Variants of a nanobody against the repressor SdpR

The starting design was a nanobody (VHH) modelled against SdpR, a transcriptional repressor from Clostridia, where it lay across a surface of helices, loops and strands. All structures and changes in binding described here came from computation, not experiment.

Target sequence: MDLMQVIKALADETRIRMINILRGGDLCVCELETILNINQSNASRHLVKLTNADILKFYKVAKYVYYKINQDALSEFPFLKDIIEKETAKLKMCLADNERLAKYRNSGLSCDDLKVGKSCFK

Starting nanobody: QLQLVESGGGLVQAGGSLRLSCTASGSTNYAGWFRQGPGKEREFVASISGSGGSTYYADSVKGRFTISRDNAKNTLYLQMNSLKSEDTAVYYCAARGSGLSGSAKDHWGKGTRVTVSS

The predicted pose of the binder on its target:
Amino acid sequence: MDLMQVIKALADETRIRMINILRGGDLCVCELETILNINQSNASRHLVKLTNADILKFYKVAKYVYYKINQDALSEFPFLKDIIEKETAKLKMCLADNERLAKYRNSGLSCDDLKVGKSCFK
Amino acid sequence: QLQLVESGGGLVQAGGSLRLSCTASGSTNYAGWFRQGPGKEREFVASISGSGGSTYYADSVKGRFTISRDNAKNTLYLQMNSLKSEDTAVYYCAARGSGLSGSAKDHWGKGTRVTVSS
Repeated sequence: MDLMQVIKALADETRIRMINILRGGDLCVCELETILNINQSNASRHLVKLTNADILKFYKVAKYVYYKINQDALSEFPFLKDIIEKETAKLKMCLADNERLAKYRNSGLSCDDLKVGKSCFK
Repeated sequence: QLQLVESGGGLVQAGGSLRLSCTASGSTNYAGWFRQGPGKEREFVASISGSGGSTYYADSVKGRFTISRDNAKNTLYLQMNSLKSEDTAVYYCAARGSGLSGSAKDHWGKGTRVTVSS
């Protein structure tokens, strides 16, 4: 993993928001779009940058791609762990995202539901 | 089909501690704890990544509750310290399966009751 790639990947509001909500568990692309209220092309562009920096990994379950924080990155760069676990939780925008994440998880909705247009947000 | 069973609930005095357990019938990705107090909507308590390396807590429980997991036992824990009367609730675990048991759907346990008396 390259330190400059990691720093450049962190230097964006949307990517910080993604890292923050992924802290507590893996999410599919539809969930990231819905919780962060961003479109598919915007989400895809940012996810590519985070995966290229090795901050995120992904895997497939059925037809869905899930993203997770790469724990090796946290081990190699301790400051990244501090950002994800401590500093993002202090940001006003990440506090709002955390509320949306909690509402979504409480809704019982799934990636299948989101794909067919169901939502727990107005 | 993933099944989740909570245990460890009970009656405890304010200031006391309890440890909740949630055993899953298979591997899970992320997992978390939720609670529903008397006359209240269910609310988020804590969540943990599939590997256990990252955690997230509701503000109301930060510093008092600790979520952890033992993936060899497919078990999720919630250590609850410095309990207050407002922590009285039915506590539910929720998780998504991984591998062949995986789906895009959360699974929920039946809940375990925690009562904090003054």

Numbering is sequential along each chain, with no antibody scheme applied. The binder's Tyr30, Phe34, Arg42 and Phe44 met the target helix carrying Ala102, Arg105 and Asn106, while several residues from Ser47 to Tyr56 lay along target Arg23 and Gly24. Binder Arg96 formed a salt bridge with target Glu31, and binder Ala104 reached target Tyr64 and Cys111.

Trial 1 made the mutation Tyr30Lys, replacing a ring that rested on target Gly25 and Arg105. In short, binding was likely worse than for the incumbent, the best design so far. The variant could not be placed reliably on the target. Lysine probably lost the ring's packing surface while bringing a positive charge near the arginine.

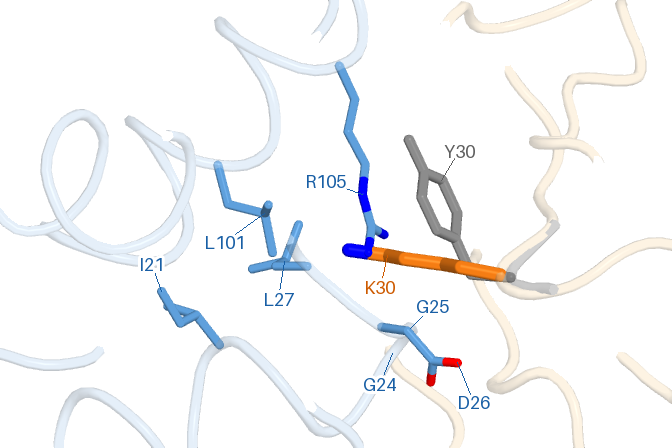
Tyr30Lys is laid onto the incumbent's pose, with the old side chain gray, the new one orange, and target residues, including Gly25 and Arg105, blue. Each close-up shows one of several predicted models, with close polar atoms joined by dashes; the text follows the consensus of the predictions, so the two can differ.

Trial 2 combined Ser51Arg and Tyr56His. The serine had only grazed target Gln71, and the tyrosine had packed against target Arg23 and Asn98. This binder was predicted to bind less tightly, and its position was uncertain. The smaller histidine may have covered less surface, or the added arginine may have been repelled by target Arg23. The two effects could not be separated.

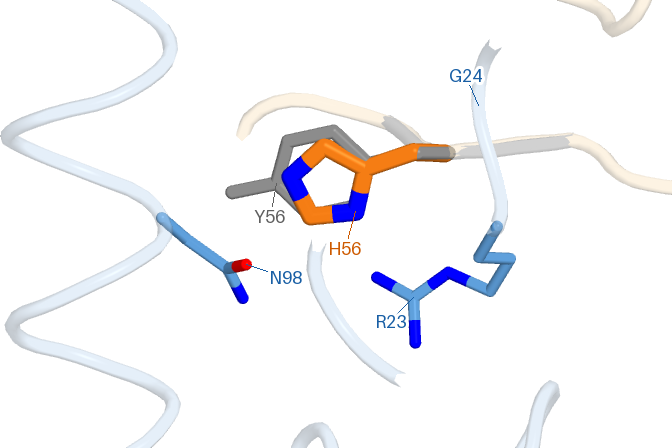
Tyr56His is overlaid on the incumbent's pose near target Arg23, Gly24 and Asn98.

Trial 3 paired Ile48Tyr with Ser49Glu. Ile48 had shared a backbone hydrogen bond with target Gly24, while Ser49 had brushed target Arg23, Gly24, Gly25 and Gln71. Predicted affinity turned out about unchanged, so the incumbent stayed. The binder shifted, with Glu49 forming a salt bridge to target Arg23 and resting on Gly24, while Tyr48 found no lasting partner. Gains here and elsewhere may have been offset by packing lost at binder Ser54 and Tyr56.

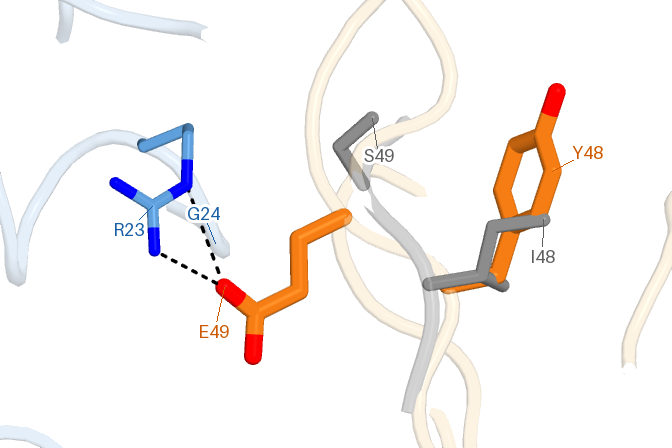
Ile48Tyr and Ser49Glu appear by target Arg23 and Gly24, with the old binder laid onto the new pose.

Trial 4 introduced Ser47Asp and Tyr56Glu. Ser47 had touched target Gly24 and hydrogen-bonded to its backbone, and Tyr56 had lain against target Arg23 and Asn98. The verdict was likely worse binding, with no dependable pose. A charged aspartate cannot donate a hydrogen bond as serine can, and glutamate lacks tyrosine's flat face, so either mutation could have been responsible.

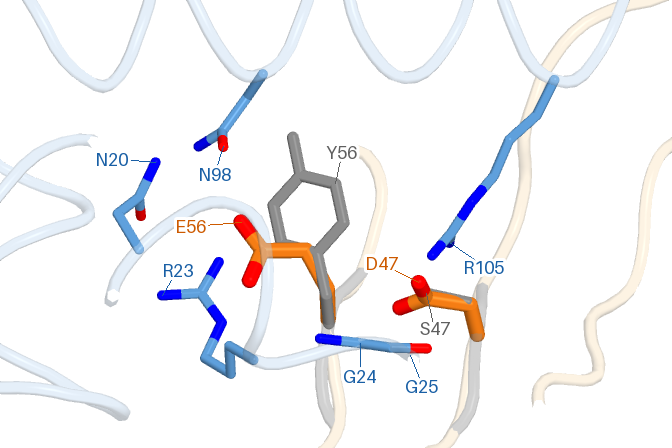
Ser47Asp and Tyr56Glu are overlaid on the incumbent's pose near target Arg23, Gly24 and Asn98.

Trial 5 tested Tyr30Arg, again replacing the ring beside target Gly25 and Arg105. The variant was expected to hold the target less tightly, and no clear arrangement emerged. Together with the lysine result, this suggested that a positive side chain was a poor neighbor for target Arg105.

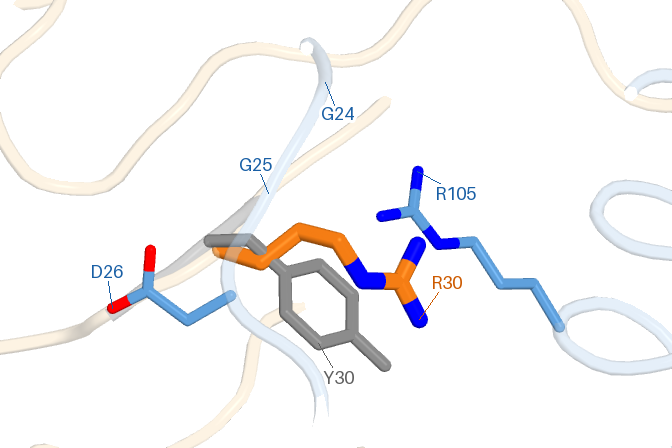
Tyr30Arg is overlaid on the incumbent's pose near target Gly25 and Arg105.

Trial 6 combined Gly99Arg and Ala104Gly. Gly99 had lacked a steady partner, whereas Ala104 had touched target Tyr64 and shared a backbone hydrogen bond with target Cys111. Computed affinity came out higher, and both mutations were carried forward. Binder Arg99 lay against target Tyr59, while binder Gly104 only skimmed the surface. The new packing may have helped, or glycine may have let the loop relax, but neither mutation was tested alone.

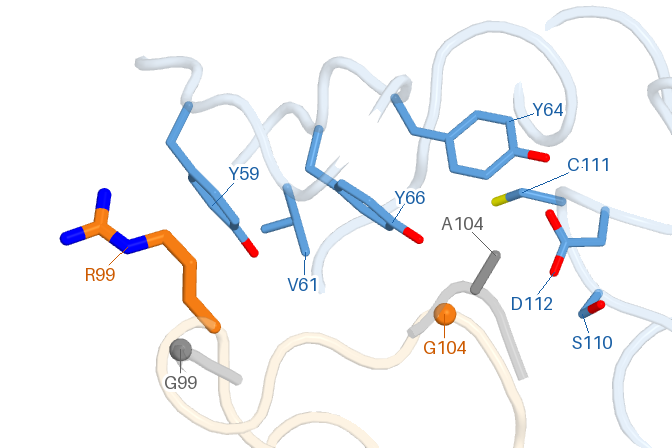
Gly99Arg and Ala104Gly are shown with target Tyr59, Tyr64, Tyr66 and Cys111.

Trial 7 made Ser49Tyr, at a serine that now sat against target Gly24. Put briefly, binding was likely far worse. The variant had no trustworthy pose, but a plausible reading was that the ring could not fit so close to the target's backbone.

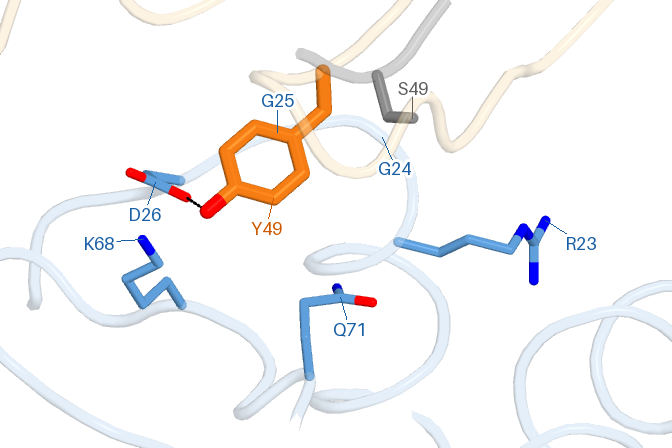
Ser49Tyr is shown with target Arg23, Gly24 and Gly25.

Trial 8 tested Asp106Ser, at an aspartate in only marginal contact with target Arg105. The binder was predicted to bind far less tightly and could not be positioned with confidence. So light a contact did not explain the loss, although the negative charge may have attracted the arginine at a distance or supported the binder's own loop.

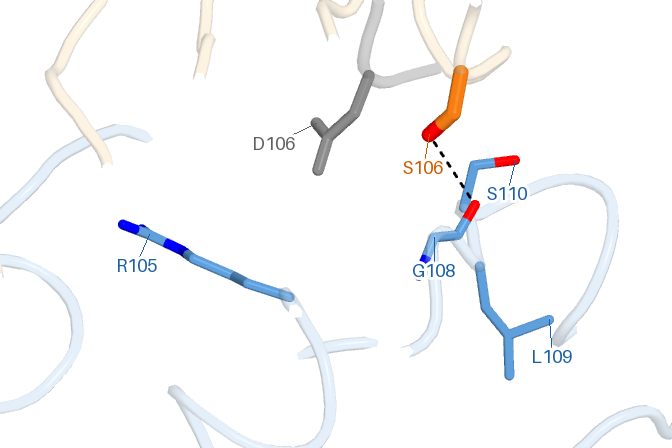
Asp106Ser is shown with target Arg105, Gly108 and Ser110.

Trial 9 paired Ser49Leu with Gly53Ala. The serine had rested on target Gly24, and the glycine had just reached target Glu85. Modelled affinity proved far lower, and the pose was unresolved. Leucine may have crowded the target's backbone, though alanine could also have strained a turn that needed glycine's flexibility.

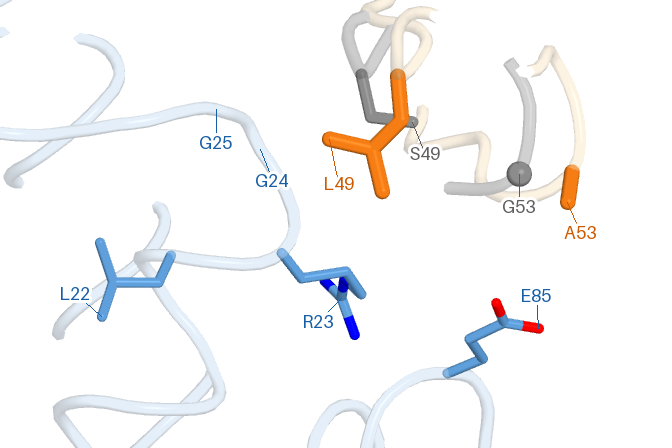
Ser49Leu and Gly53Ala are shown with target Arg23, Gly24 and Glu85.

Trial 10 made Ser54Tyr, at a serine lying against target Arg23. The upshot was likely far better binding, and this variant became the incumbent. Tyr54 both packed against that arginine and hydrogen-bonded to it, a pairing that probably suited a broad ring tipped with a hydroxyl. Further away, binder Leu100 gained packing with target Tyr59 and Tyr66, and the backbone of binder Gly102 bonded to the latter, so the whole nanobody may have seated better.

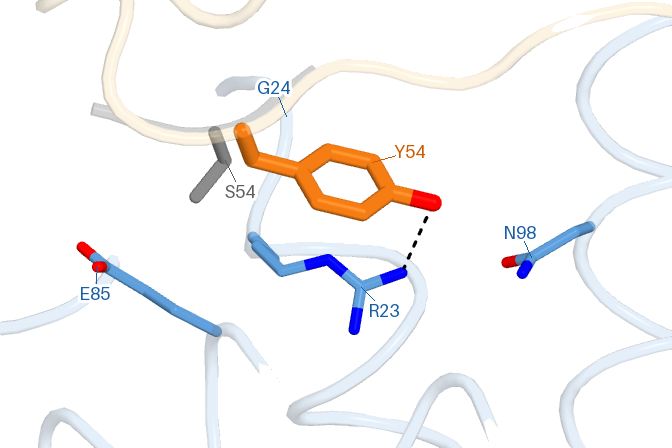
Ser54Tyr is shown with target Arg23, Glu85 and Asn98.

Trial 11 tested Ser49Thr, adding a methyl group to the side chain beside target Gly24. The variant was expected to bind far less tightly. Thr49 leaned on target Arg23 instead, while binder Gly102 and Ser103 lost their bonds to target Tyr66 and Cys111, respectively. Even slight bulk here seemed to disturb the fit. The larger glutamate had been tolerated earlier, but in the starting design, with a second mutation and a shifted pose.

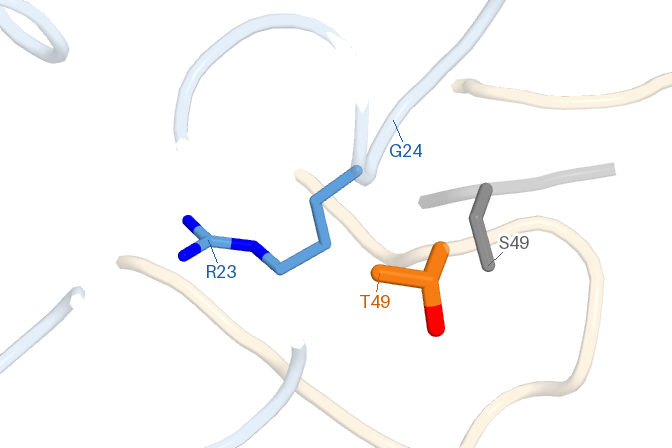
Ser49Thr is shown with target Arg23 and Gly24.

Trial 12 combined Leu100Tyr and Gly104Pro. The leucine had nestled among target Tyr59, Val61 and Tyr66, and the glycine's backbone had hydrogen-bonded to that same Tyr66. Predicted affinity turned out lower. Of those partners, Tyr100 kept only Val61. Pro104 touched target Val61 and Tyr66, but the loop's backbone bonds to target Tyr66 and Cys111 disappeared. Either a poorer fit of the ring or proline's rigidity and missing amide hydrogen could have been the cause.

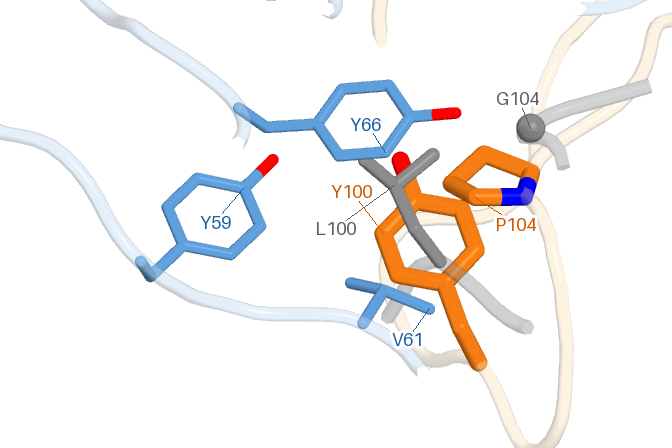
Leu100Tyr and Gly104Pro are shown with target Tyr59, Val61 and Tyr66.

Trial 13 introduced Ser103Leu and Gly104Trp. Both old residues had bonded to target Tyr66 through their backbones, and Ser103 had also bonded to target Cys111 and packed against it and Asp112. In brief, binding was likely far worse, with no reliable placement. Two bulky side chains were probably hard to accommodate where the loop's backbone ran so near the target.

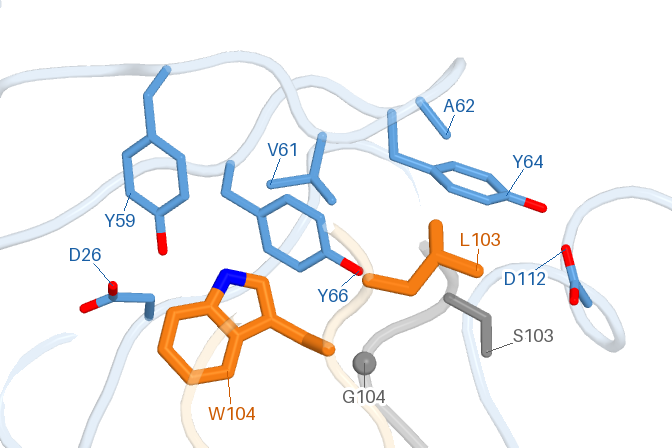
Ser103Leu and Gly104Trp are overlaid on the incumbent's pose near target Tyr64, Tyr66 and Asp112.

Trial 14 made Asn29Val, at an asparagine that lightly brushed target Gly24, Gly25 and Asp26. This binder was predicted to hold the target far less tightly. Val29 pressed on target Asp26, while binder Ser49 and Leu100 lost packing. A branched, nonpolar group cannot hydrogen-bond to a carboxylate, and it may have pushed other parts of the interface out of place.

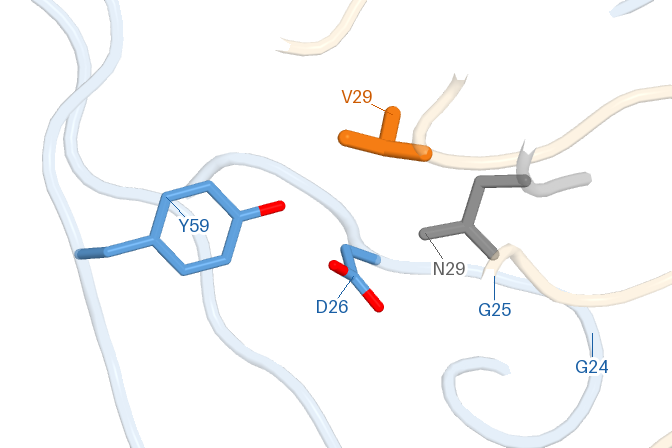
Asn29Val is shown with target Gly24, Gly25 and Asp26.

Trial 15 tested Tyr30Trp, at a ring then resting on target Gly24 and Arg105. Computed affinity came out higher, and the mutation was kept. Trp30 lay against the arginine, probably offering its charge a broader aromatic face. Binder Asn29 now hydrogen-bonded to the side chain and backbone of target Asp26, and binder Arg96 no longer sat near the like charge of target Arg105. These changes apparently outweighed the loss of backbone bonds to target Tyr66.

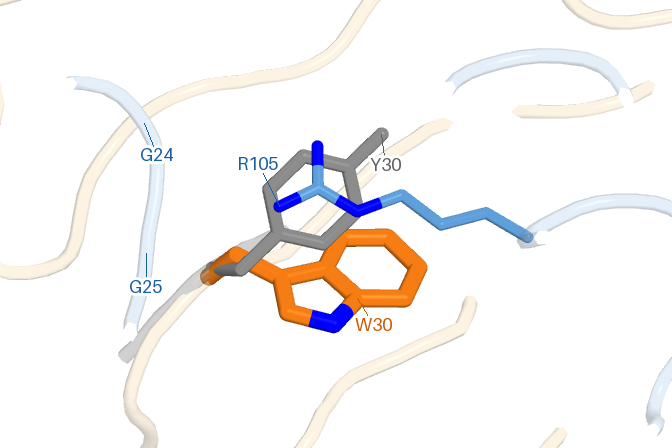
Tyr30Trp is shown with target Gly24, Gly25 and Arg105.

Trial 16 paired Asn29Ser with Tyr54Ser. The asparagine had engaged target Asp26, and the tyrosine target Arg23, each by hydrogen bonding and packing. The verdict was likely far worse binding. Ser29 made no persistent contact, Ser54 touched the arginine without bonding to it, and binder Leu100 lost packing. Undoing Ser54Tyr probably contributed, but the share due to each mutation was unknown.

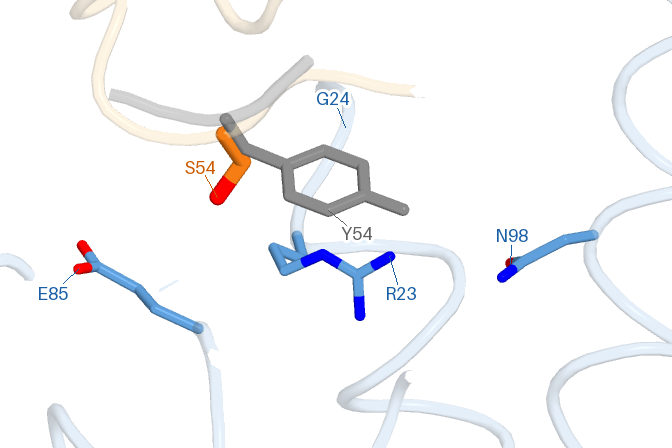
Tyr54Ser is shown with target Arg23, Glu85 and Asn98.

Trial 17 made Ile48Leu, at a residue that by then scarcely reached target Gly24. The variant was expected to bind about as tightly as the incumbent, which stayed. Leu48 had no stable target partner, although binder Asn29 gained contact with target Gly25. A conservative swap in a side chain so little involved presumably mattered little.

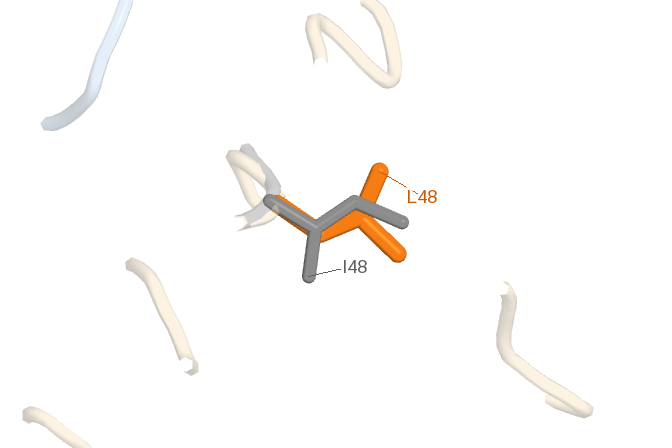
Ile48Leu is shown with no target residue near enough to draw.

The best design overall was that of trial 15, carrying Tyr30Trp, Ser54Tyr, Gly99Arg and Ala104Gly. It was predicted to bind far better than the start, and its interface was modelled with confidence.

Final nanobody: QLQLVESGGGLVQAGGSLRLSCTASGSTNWAGWFRQGPGKEREFVASISGSGGYTYYADSVKGRFTISRDNAKNTLYLQMNSLKSEDTAVYYCAARGSRLSGSGKDHWGKGTRVTVSS

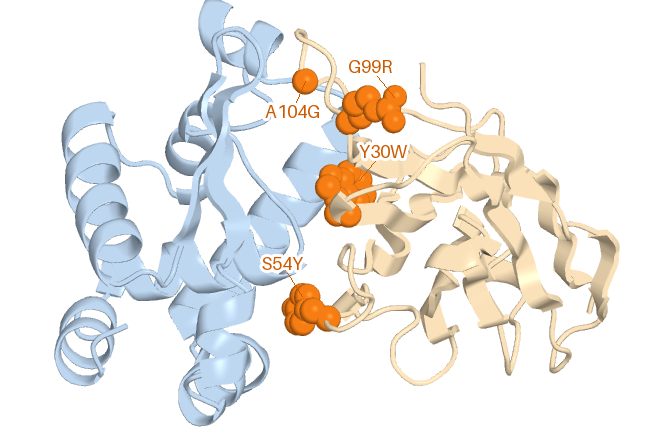
The final complex shows the target in pale blue and the binder in pale orange, with side chains that differ from the start as orange spheres.

The predictions favored aromatic side chains against two target arginines: tryptophan at binder position 30 for Arg105, and tyrosine at 54 for Arg23. They also favored keeping the polar Asn29 beside target Asp26 and the hydrophobic Leu100 among target Tyr59, Val61 and Tyr66. Binder Tyr56 rested on target Asn98 and fared worse when replaced, though only in paired mutations. Contacts never tested by mutation completed the interface: binder Arg96 paired with target Glu31, and binder Phe34, Arg42, Phe44 and Trp108 lined the target helix from Ala102 to Asn106.

Where the chains came close, the predictions favored small binder residues, most clearly serine at 49 and, on the evidence of paired mutations, serine at 103 and glycine at 104. They argued against a positive charge at 30, valine at 29, giving up the aspartate at 106, extra bulk at 49 in this pose, and bulky or rigid replacements around 103 and 104.